User: How does a small helical protein grip a helical surface rich in isoleucine, leucine and alanine, yet dotted with polar and charged groups? The target is a methyl-accepting chemotaxis protein from Enterobacteriaceae, possibly just one domain of it.

Target sequence: KIADIISVIDGIAFQTNILALNAAVEAARAGEQGRGFAVVAGEVRNLAQRSAQAAREIKTLIEDSVGKVDVGSTLVESAGETMAEIVRA

Starting minibinder, 68 residues: RSIEENIKLIIKKSSDIIKDIEEKIKIGDFKFLNYDEFGLGERWKNIKKDLLKLKKTFKKLIKLVKNQ

Folding the sequences together gives this model.
Amino acid sequence: KIADIISVIDGIAFQTNILALNAAVEAARAGEQGRGFAVVAGEVRNLAQRSAQAAREIKTLIEDSVGKVDVGSTLVESAGETMAEIVRA
Amino acid sequence: RSIEENIKLIIKKSSDIIKDIEEKIKIGDFKFLNYDEFGLGERWKNIKKDLLKLKKTFKKLIKLVKNQ
């Protein structure tokens, strides 16, 4: 079920954000040896944040569709600002 | 950019991060991760596990959206 998967993604994103933050702090304490890893830890953190945002966007689309279980109709509406996109449910 | 396209980029980036770190370990840049020096090996292990779970879960989401 999409709602269950969205909840799982949100949980993983939250945990990954914390892990990456902690990893970045420890990498900075390692000095030069950790500097490259600290950059990657920052990338992981950014990815976690984008993952949480993506999950939230889908959740909002589902809620905006007034109980529609099909995200396809909402995706057509979200794409309308640039051009029509056919989303078949 | 569509929501589906954004999810695919997240999946790709998860894989790219893992590939980048593992390549750096192979060429000797990050070998301290193999010996858990400074505690970074354990932290990488946990981050890798989470990235793999994230990729797997987003792949499930794409399948559900496409099955509509």

Model: It has to cover the greasy side chains while leaving the polar ones a partner or access to water. This binder lays two helices along the target, with a connecting loop near target Gln33. All structures and outcomes here are computed, so they are plausible predictions that no measurement has confirmed.

User: What does Ser14Thr do to the starting design?

Model: Predicted binding is much weaker. Binder Ser14, in the first helix, only grazes target Leu47, and the threonine variant cannot be placed reliably. Threonine's branched side chain may crowd the site or suit the helix less well, but so light a contact doesn't explain so large a loss.

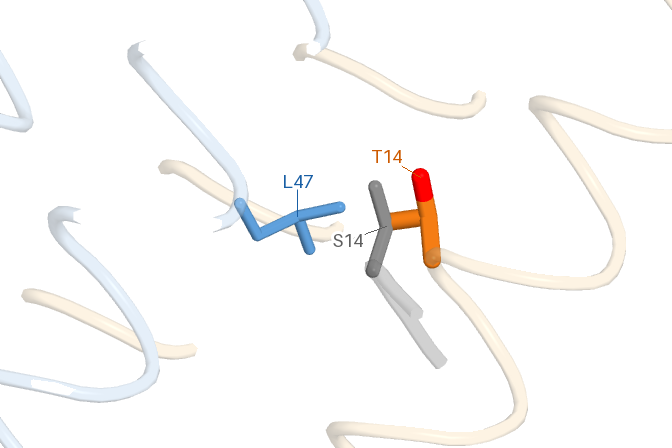
Ser14Thr beside target Leu47, with the old side chain gray, the new one orange and target residues blue. Each close-up shows one of several predicted models, with close polar atoms joined by dashes; the description keeps to bonds found in a majority of the models.

User: And Glu37Leu + Asn46Ile?

Model: The pair comes out far behind the start in the prediction. Binder Glu37 in the loop brushes target Gln33, and binder Asn46 in the second helix brushes target Leu19. Both swaps make a polar edge position greasy, but the variant has no dependable pose, and neither can be singled out.

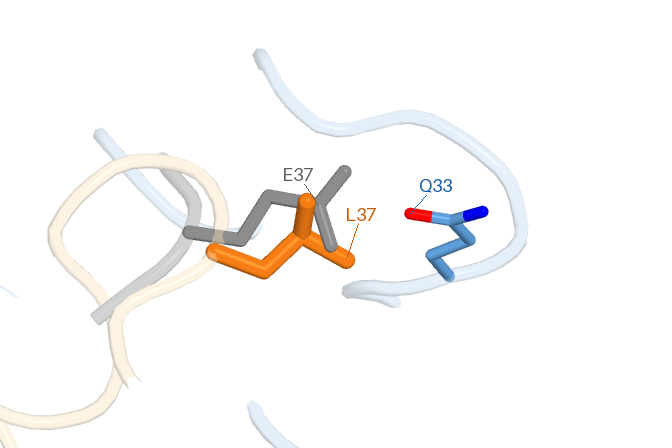
Glu37Leu near target Gln33, overlaid on the earlier pose.

User: What about Phe58Leu?

Model: It is predicted to be strongly deleterious, so the start remains the running best. Binder Phe58, in the second helix, rests against target Ile9 and Ser51. With leucine, the binder's placement becomes uncertain. In this sequence, at least, the smaller side chain may fill the space too poorly.

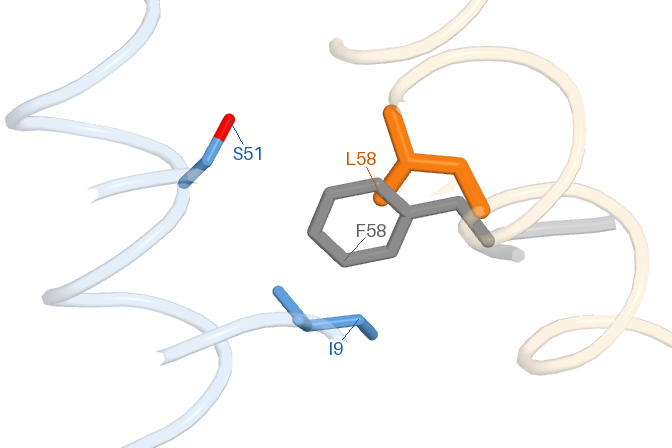
Phe58Leu with target Ile9 and Ser51, overlaid on the earlier pose.

User: How does Asp50Ser + Thr57Ser fare?

Model: Predicted affinity increases greatly, and this becomes the running best. Both positions are in the second helix. Binder Asp50 hydrogen-bonds to target Gln15 and Thr16, while serine keeps the Thr16 bond. Binder Thr57 meets target Val8 and Ile9, while serine keeps Ile9. Binder Leu61 also loses target Ile2.

Extra contacts therefore don't account for the gain. Serine at 50 may avoid the cost of stripping water from a carboxylate, though the trial doesn't separate the two swaps.

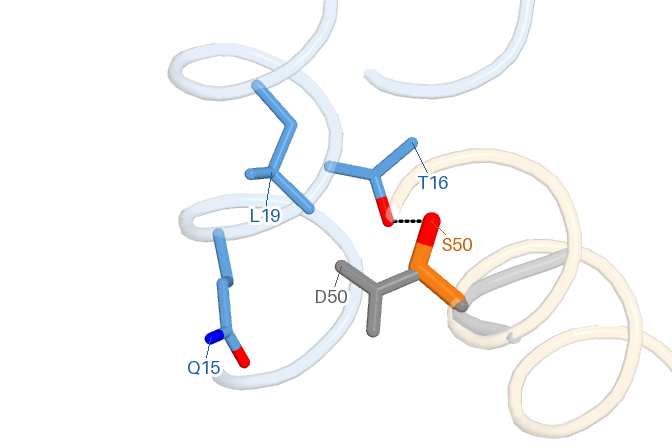
Asp50Ser with target Gln15, Thr16 and Leu19.

User: With both serines carried forward, what does Lys8Glu do?

Model: It is predicted to be neutral and isn't kept. Neither side chain at this first-helix position has a lasting contact with the target, which probably explains why the charge can be reversed.

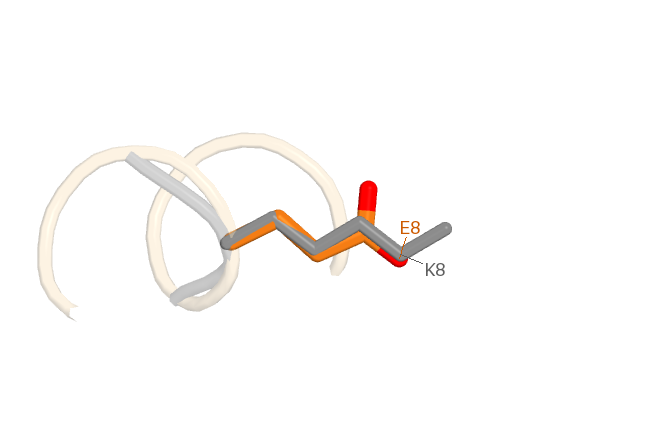
Lys8Glu, with no target residue near enough to draw.

User: What happens with Arg43Ala + Leu64Pro?

Model: Predicted affinity decreases sharply, and no reliable pose emerges. In the running best, binder Arg43 lies against target Ala23 and forms a salt bridge with target Glu26. At the far end of the second helix, binder Leu64 covers target Lys1, Ile2 and Ile5. Alanine cannot make the bridge, and proline tends to break helices, so either could be responsible.

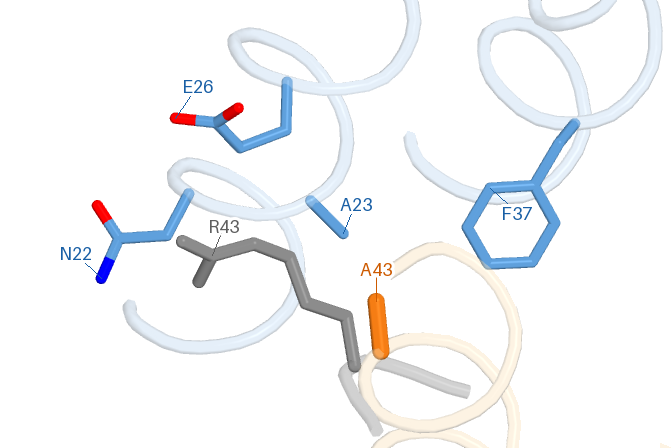
Arg43Ala with target Asn22, Ala23, Glu26 and Phe37, overlaid on the earlier pose.

User: And Ile21Tyr?

Model: It comes out level in the prediction, so isoleucine stays. Binder Ile21, in the first helix, touches target Val40, and tyrosine reaches target Phe37 as well. Binder Ile17 gains target Leu47, but binder Ile7 and Leu61 lose target Ile58, and binder Leu40 loses target Ala27. The gains and losses may cancel.

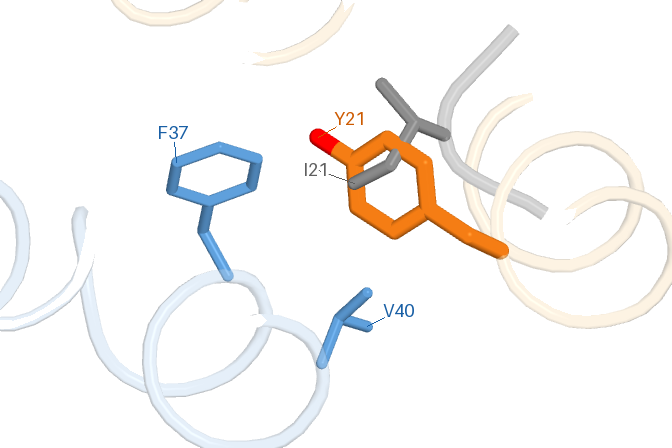
Ile21Tyr beside target Phe37 and Val40.

User: What does Leu61Trp do?

Model: It is expected to hurt badly. Binder Leu61, in the second helix, sits among target Ile5, Ile9 and Ile58. Tryptophan exchanges target Ile9 for Ile6, while binder Leu64 loses target Lys1 and Ile5. The bulky ring probably disturbs the neighboring packing, even though it is hydrophobic.

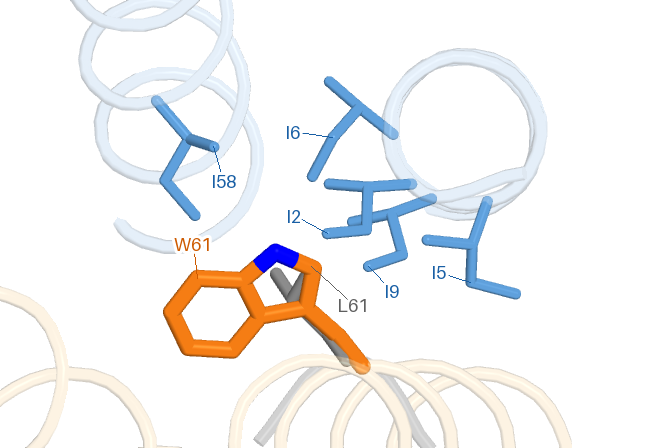
Leu61Trp among target Ile2, Ile5, Ile6, Ile9 and Ile58.

User: How about Lys13Leu + Leu40Val?

Model: Predicted binding is about the same, and neither swap is kept. In the first helix, binder position 13 contacts target Leu47 with either side chain. Binder Leu40, early in the second helix, covers target Glu26, Ala27 and Phe37, whereas valine only skims Glu26. Among other adjustments, binder Ile17 and Lys24 gain target Leu47 and Val40 respectively, which may compensate.

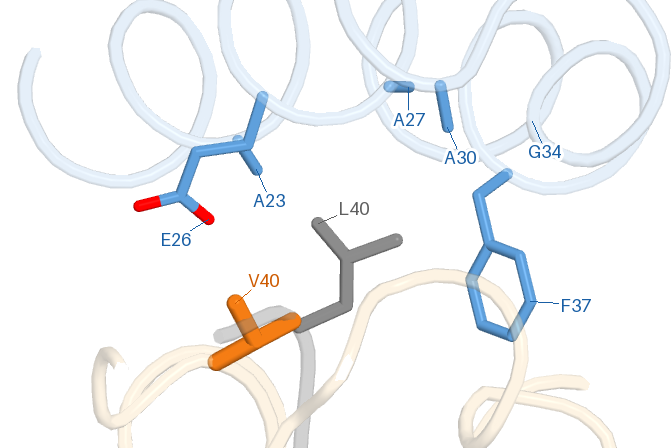
Leu40Val with nearby target residues, including Glu26, Ala27 and Phe37.

User: What about Leu33Ile + Trp44Leu?

Model: This variant comes out behind in the prediction. Binder Leu33 and Trp44 meet target Phe37 from the first and second helices. Leucine at 44 still reaches it, but isoleucine at 33 makes no persistent contact, and binder Phe32 loses target Gln33. Thinner cover over the target's aromatic ring is a plausible cause, and either swap could contribute.

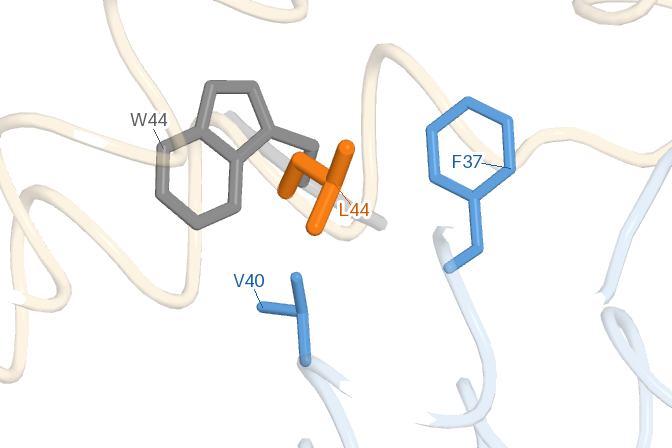
Trp44Leu beside target Phe37 and Val40.

User: And Leu33Ala + Arg43Met?

Model: Predicted binding is weaker. Alanine at binder position 33 falls short of target Phe37. Methionine at binder position 43 lies along target Ala23 and Glu26 but has no charge for the salt bridge. The cost could come from the lost packing, the lost ion pair or both.

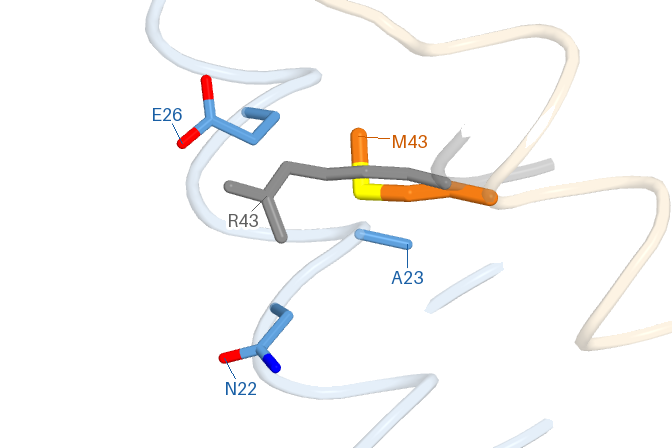
Arg43Met with target Asn22, Ala23 and Glu26.

User: What does Lys13Arg do?

Model: Predicted affinity is essentially unchanged, so lysine stays. Arginine preserves the contact with target Leu47 and brings its positive charge near target Arg50 at no evident cost. Lysine, leucine and arginine all offer a stretch of hydrocarbon, which may be all this contact needs.

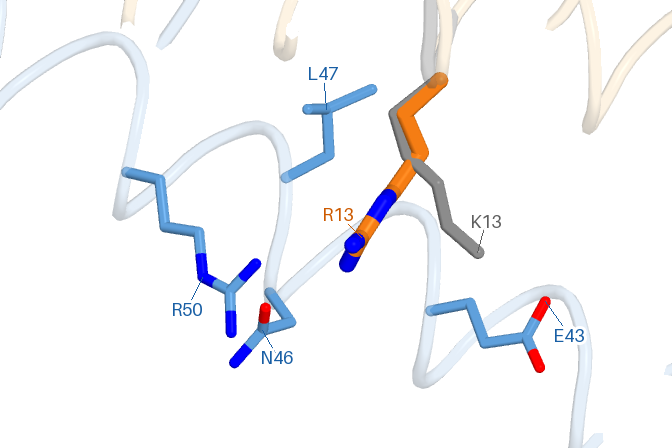
Lys13Arg with target Glu43, Asn46, Leu47 and Arg50.

User: How does Lys53Tyr compare?

Model: It is expected to make little difference and isn't carried forward. Binder Lys53, in the second helix, leans on target Ile12, and tyrosine does likewise. The ring seems to add nothing beyond what lysine's carbon chain supplies.

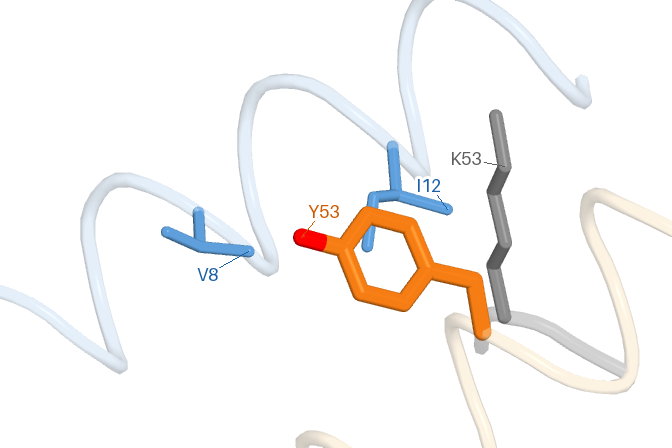
Lys53Tyr beside target Val8 and Ile12.

User: What happens with Ser57Gly + Phe58Leu?

Model: Together they are predicted to be neutral, and the running best stands. Binder Ser57 rests on target Ile9, while glycine only grazes Ile5 and Ile9. Leucine at binder position 58 keeps target Ile9 but gives up Ser51 and Ala54. Meanwhile, binder Ile7 picks up target Ala54, and binder Ile10 gains target Arg50 and Ser51.

Phe58Leu alone is predicted to be very costly in the starting design, so context matters. With smaller residues at 50 and 57, the first helix may be able to cover what the ring vacates.

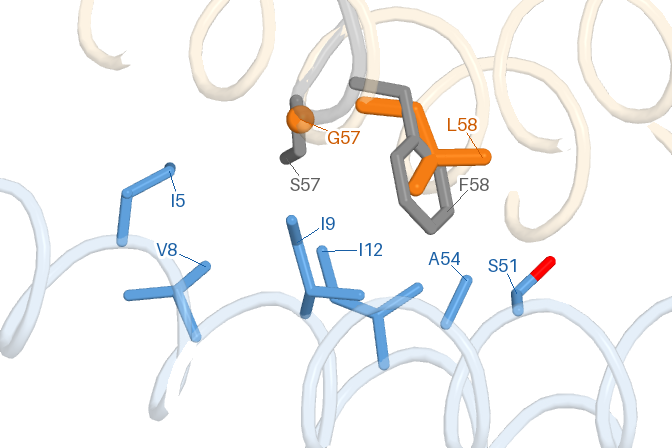
Ser57Gly + Phe58Leu with target residues including Ile5, Ile9, Ser51 and Ala54.

User: And Lys53Glu + Phe58Glu?

Model: The prediction puts this pair far behind. Glutamate at binder position 53 hardly reaches target Ile12, and at 58 it keeps target Ile9 but loses Ser51 and Ala54. Burying a charge where the phenyl ring sits is probably expensive, although the swap at 53 may share the blame.

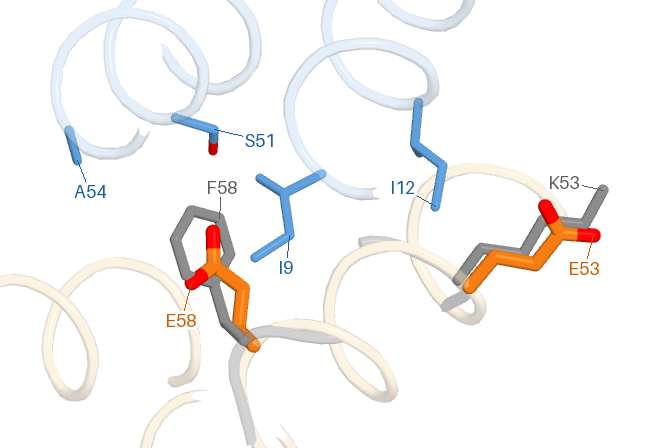
Lys53Glu + Phe58Glu with target Ile9, Ile12, Ser51 and Ala54.

User: What about Leu61Met?

Model: Predicted binding holds steady, and leucine is retained. Methionine keeps the contacts with target Ile5, Ile9 and Ile58 and adds Ile6. Unlike tryptophan, this slim, flexible side chain can presumably adapt to the isoleucine cluster.

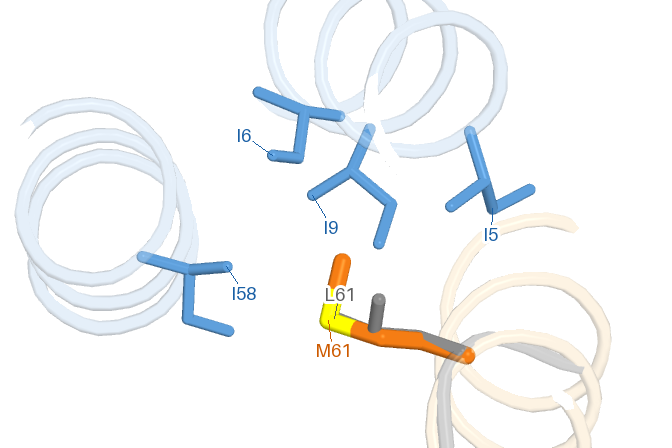
Leu61Met among target Ile5, Ile6, Ile9 and Ile58, with the old binder overlaid on the new pose.

User: How does Phe30Trp + Leu61Lys fare?

Model: It is predicted to be highly deleterious, with no trustworthy placement. Binder Phe30, in the first helix, lies against target Gly36 and Phe37, where tryptophan may be too large. Lysine at binder position 61 would bring a charge among the target's isoleucines. The two effects can't be separated.

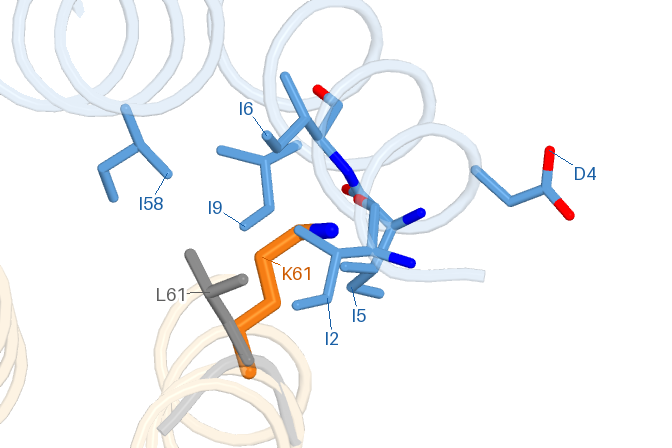
Leu61Lys with target residues including Ile5, Ile9 and Ile58, overlaid on the earlier pose.

User: And Leu51Arg + Leu61Tyr?

Model: Predicted affinity decreases steeply, and the pose is again uncertain. Binder Leu51, in the second helix, contacts target Val44, which offers nothing to arginine's charge. Tyrosine at binder position 61 would put a rigid ring and a hydroxyl into the isoleucine cluster. Either mismatch might be enough.

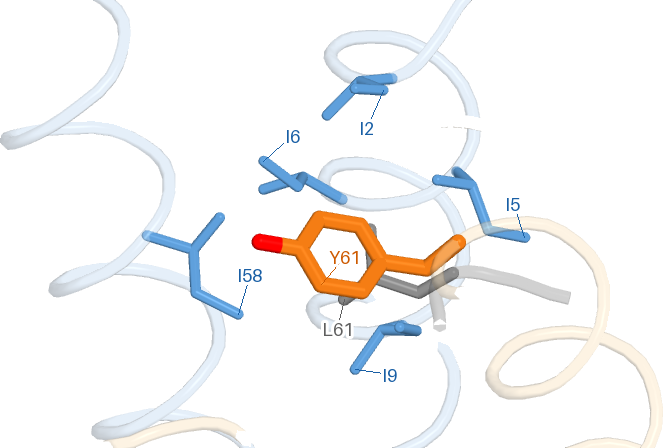
Leu61Tyr with target Ile2, Ile5, Ile6, Ile9 and Ile58, overlaid on the earlier pose.

User: What does Lys24Ile do?

Model: Predicted binding is stronger, making this the running best. Binder Lys24, in the first helix, has no stable target contact, whereas isoleucine nestles against target Glu43, Val44 and Leu47.

The pose also shifts. Binder Ile3 and Ile7 leave target Ile58, and binder Ile10 leaves target Leu47. Binder Ile3 now meets target Ser65, binder Arg1 makes a backbone hydrogen bond with target Lys68, and binder Asn6 hydrogen-bonds to the backbone of target Leu61. The benefit may come from both the new hydrophobic contact and the repositioned helix.

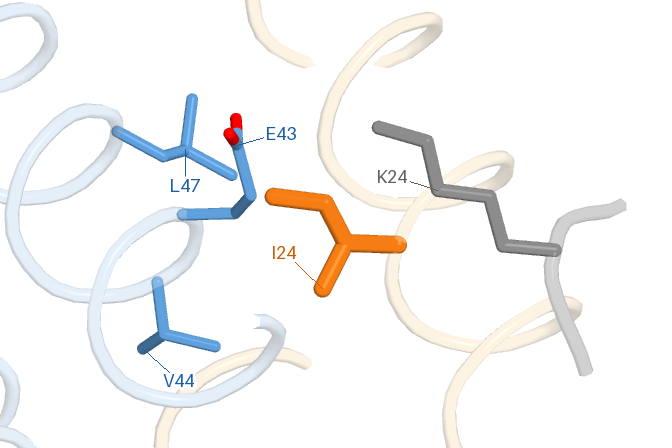
Lys24Ile with target Glu43, Val44 and Leu47, with the old binder overlaid on the new pose.

User: Which design is best overall?

Model: The one carrying Lys24Ile + Asp50Ser + Thr57Ser. It comes out far ahead of the start in the prediction, and its interface is modelled with confidence.

Final sequence: RSIEENIKLIIKKSSDIIKDIEEIIKIGDFKFLNYDEFGLGERWKNIKKSLLKLKKSFKKLIKLVKNQ

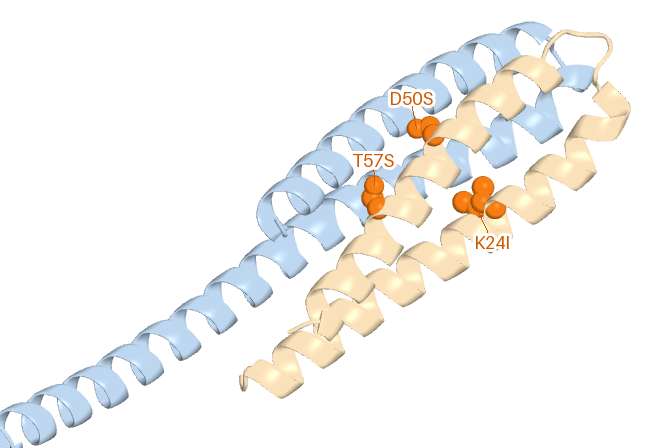
The final complex, with the target pale blue, the binder pale orange and side chains that differ from the start as orange spheres.

User: So what does this target want from a binder?

Model: The predictions favor a long hydrophobic face with well-fitted side chains. In the final pose, binder Ile17, Ile21 and Ile24 gather around target Leu47, and binder Ile47 and Leu51 cover target Val44. Binder Leu54, Phe58, Leu61 and Leu64 run along the target's N-terminal isoleucines. Binder position 61 suits leucine or methionine, and phenylalanine is the safer choice at 58. Target Phe37 is covered by large side chains, including binder Phe32, Leu40 and Trp44.

Small, uncharged serines at binder positions 50 and 57 are favored as a pair, with Ser50 hydrogen-bonding to target Thr16. Charged side chains find partners in the final model: binder Arg43 with target Glu26, binder Asp20 with target Arg50, and binder Lys13 with target Glu57.

The predictions argue against tryptophan at binder position 61 and, in the starting design, threonine at 14. Less directly, because the swaps come in pairs, they also disfavor charges at 51, 58 or 61, proline in the second helix, losing Arg43's salt bridge, and thinning the packing around target Phe37.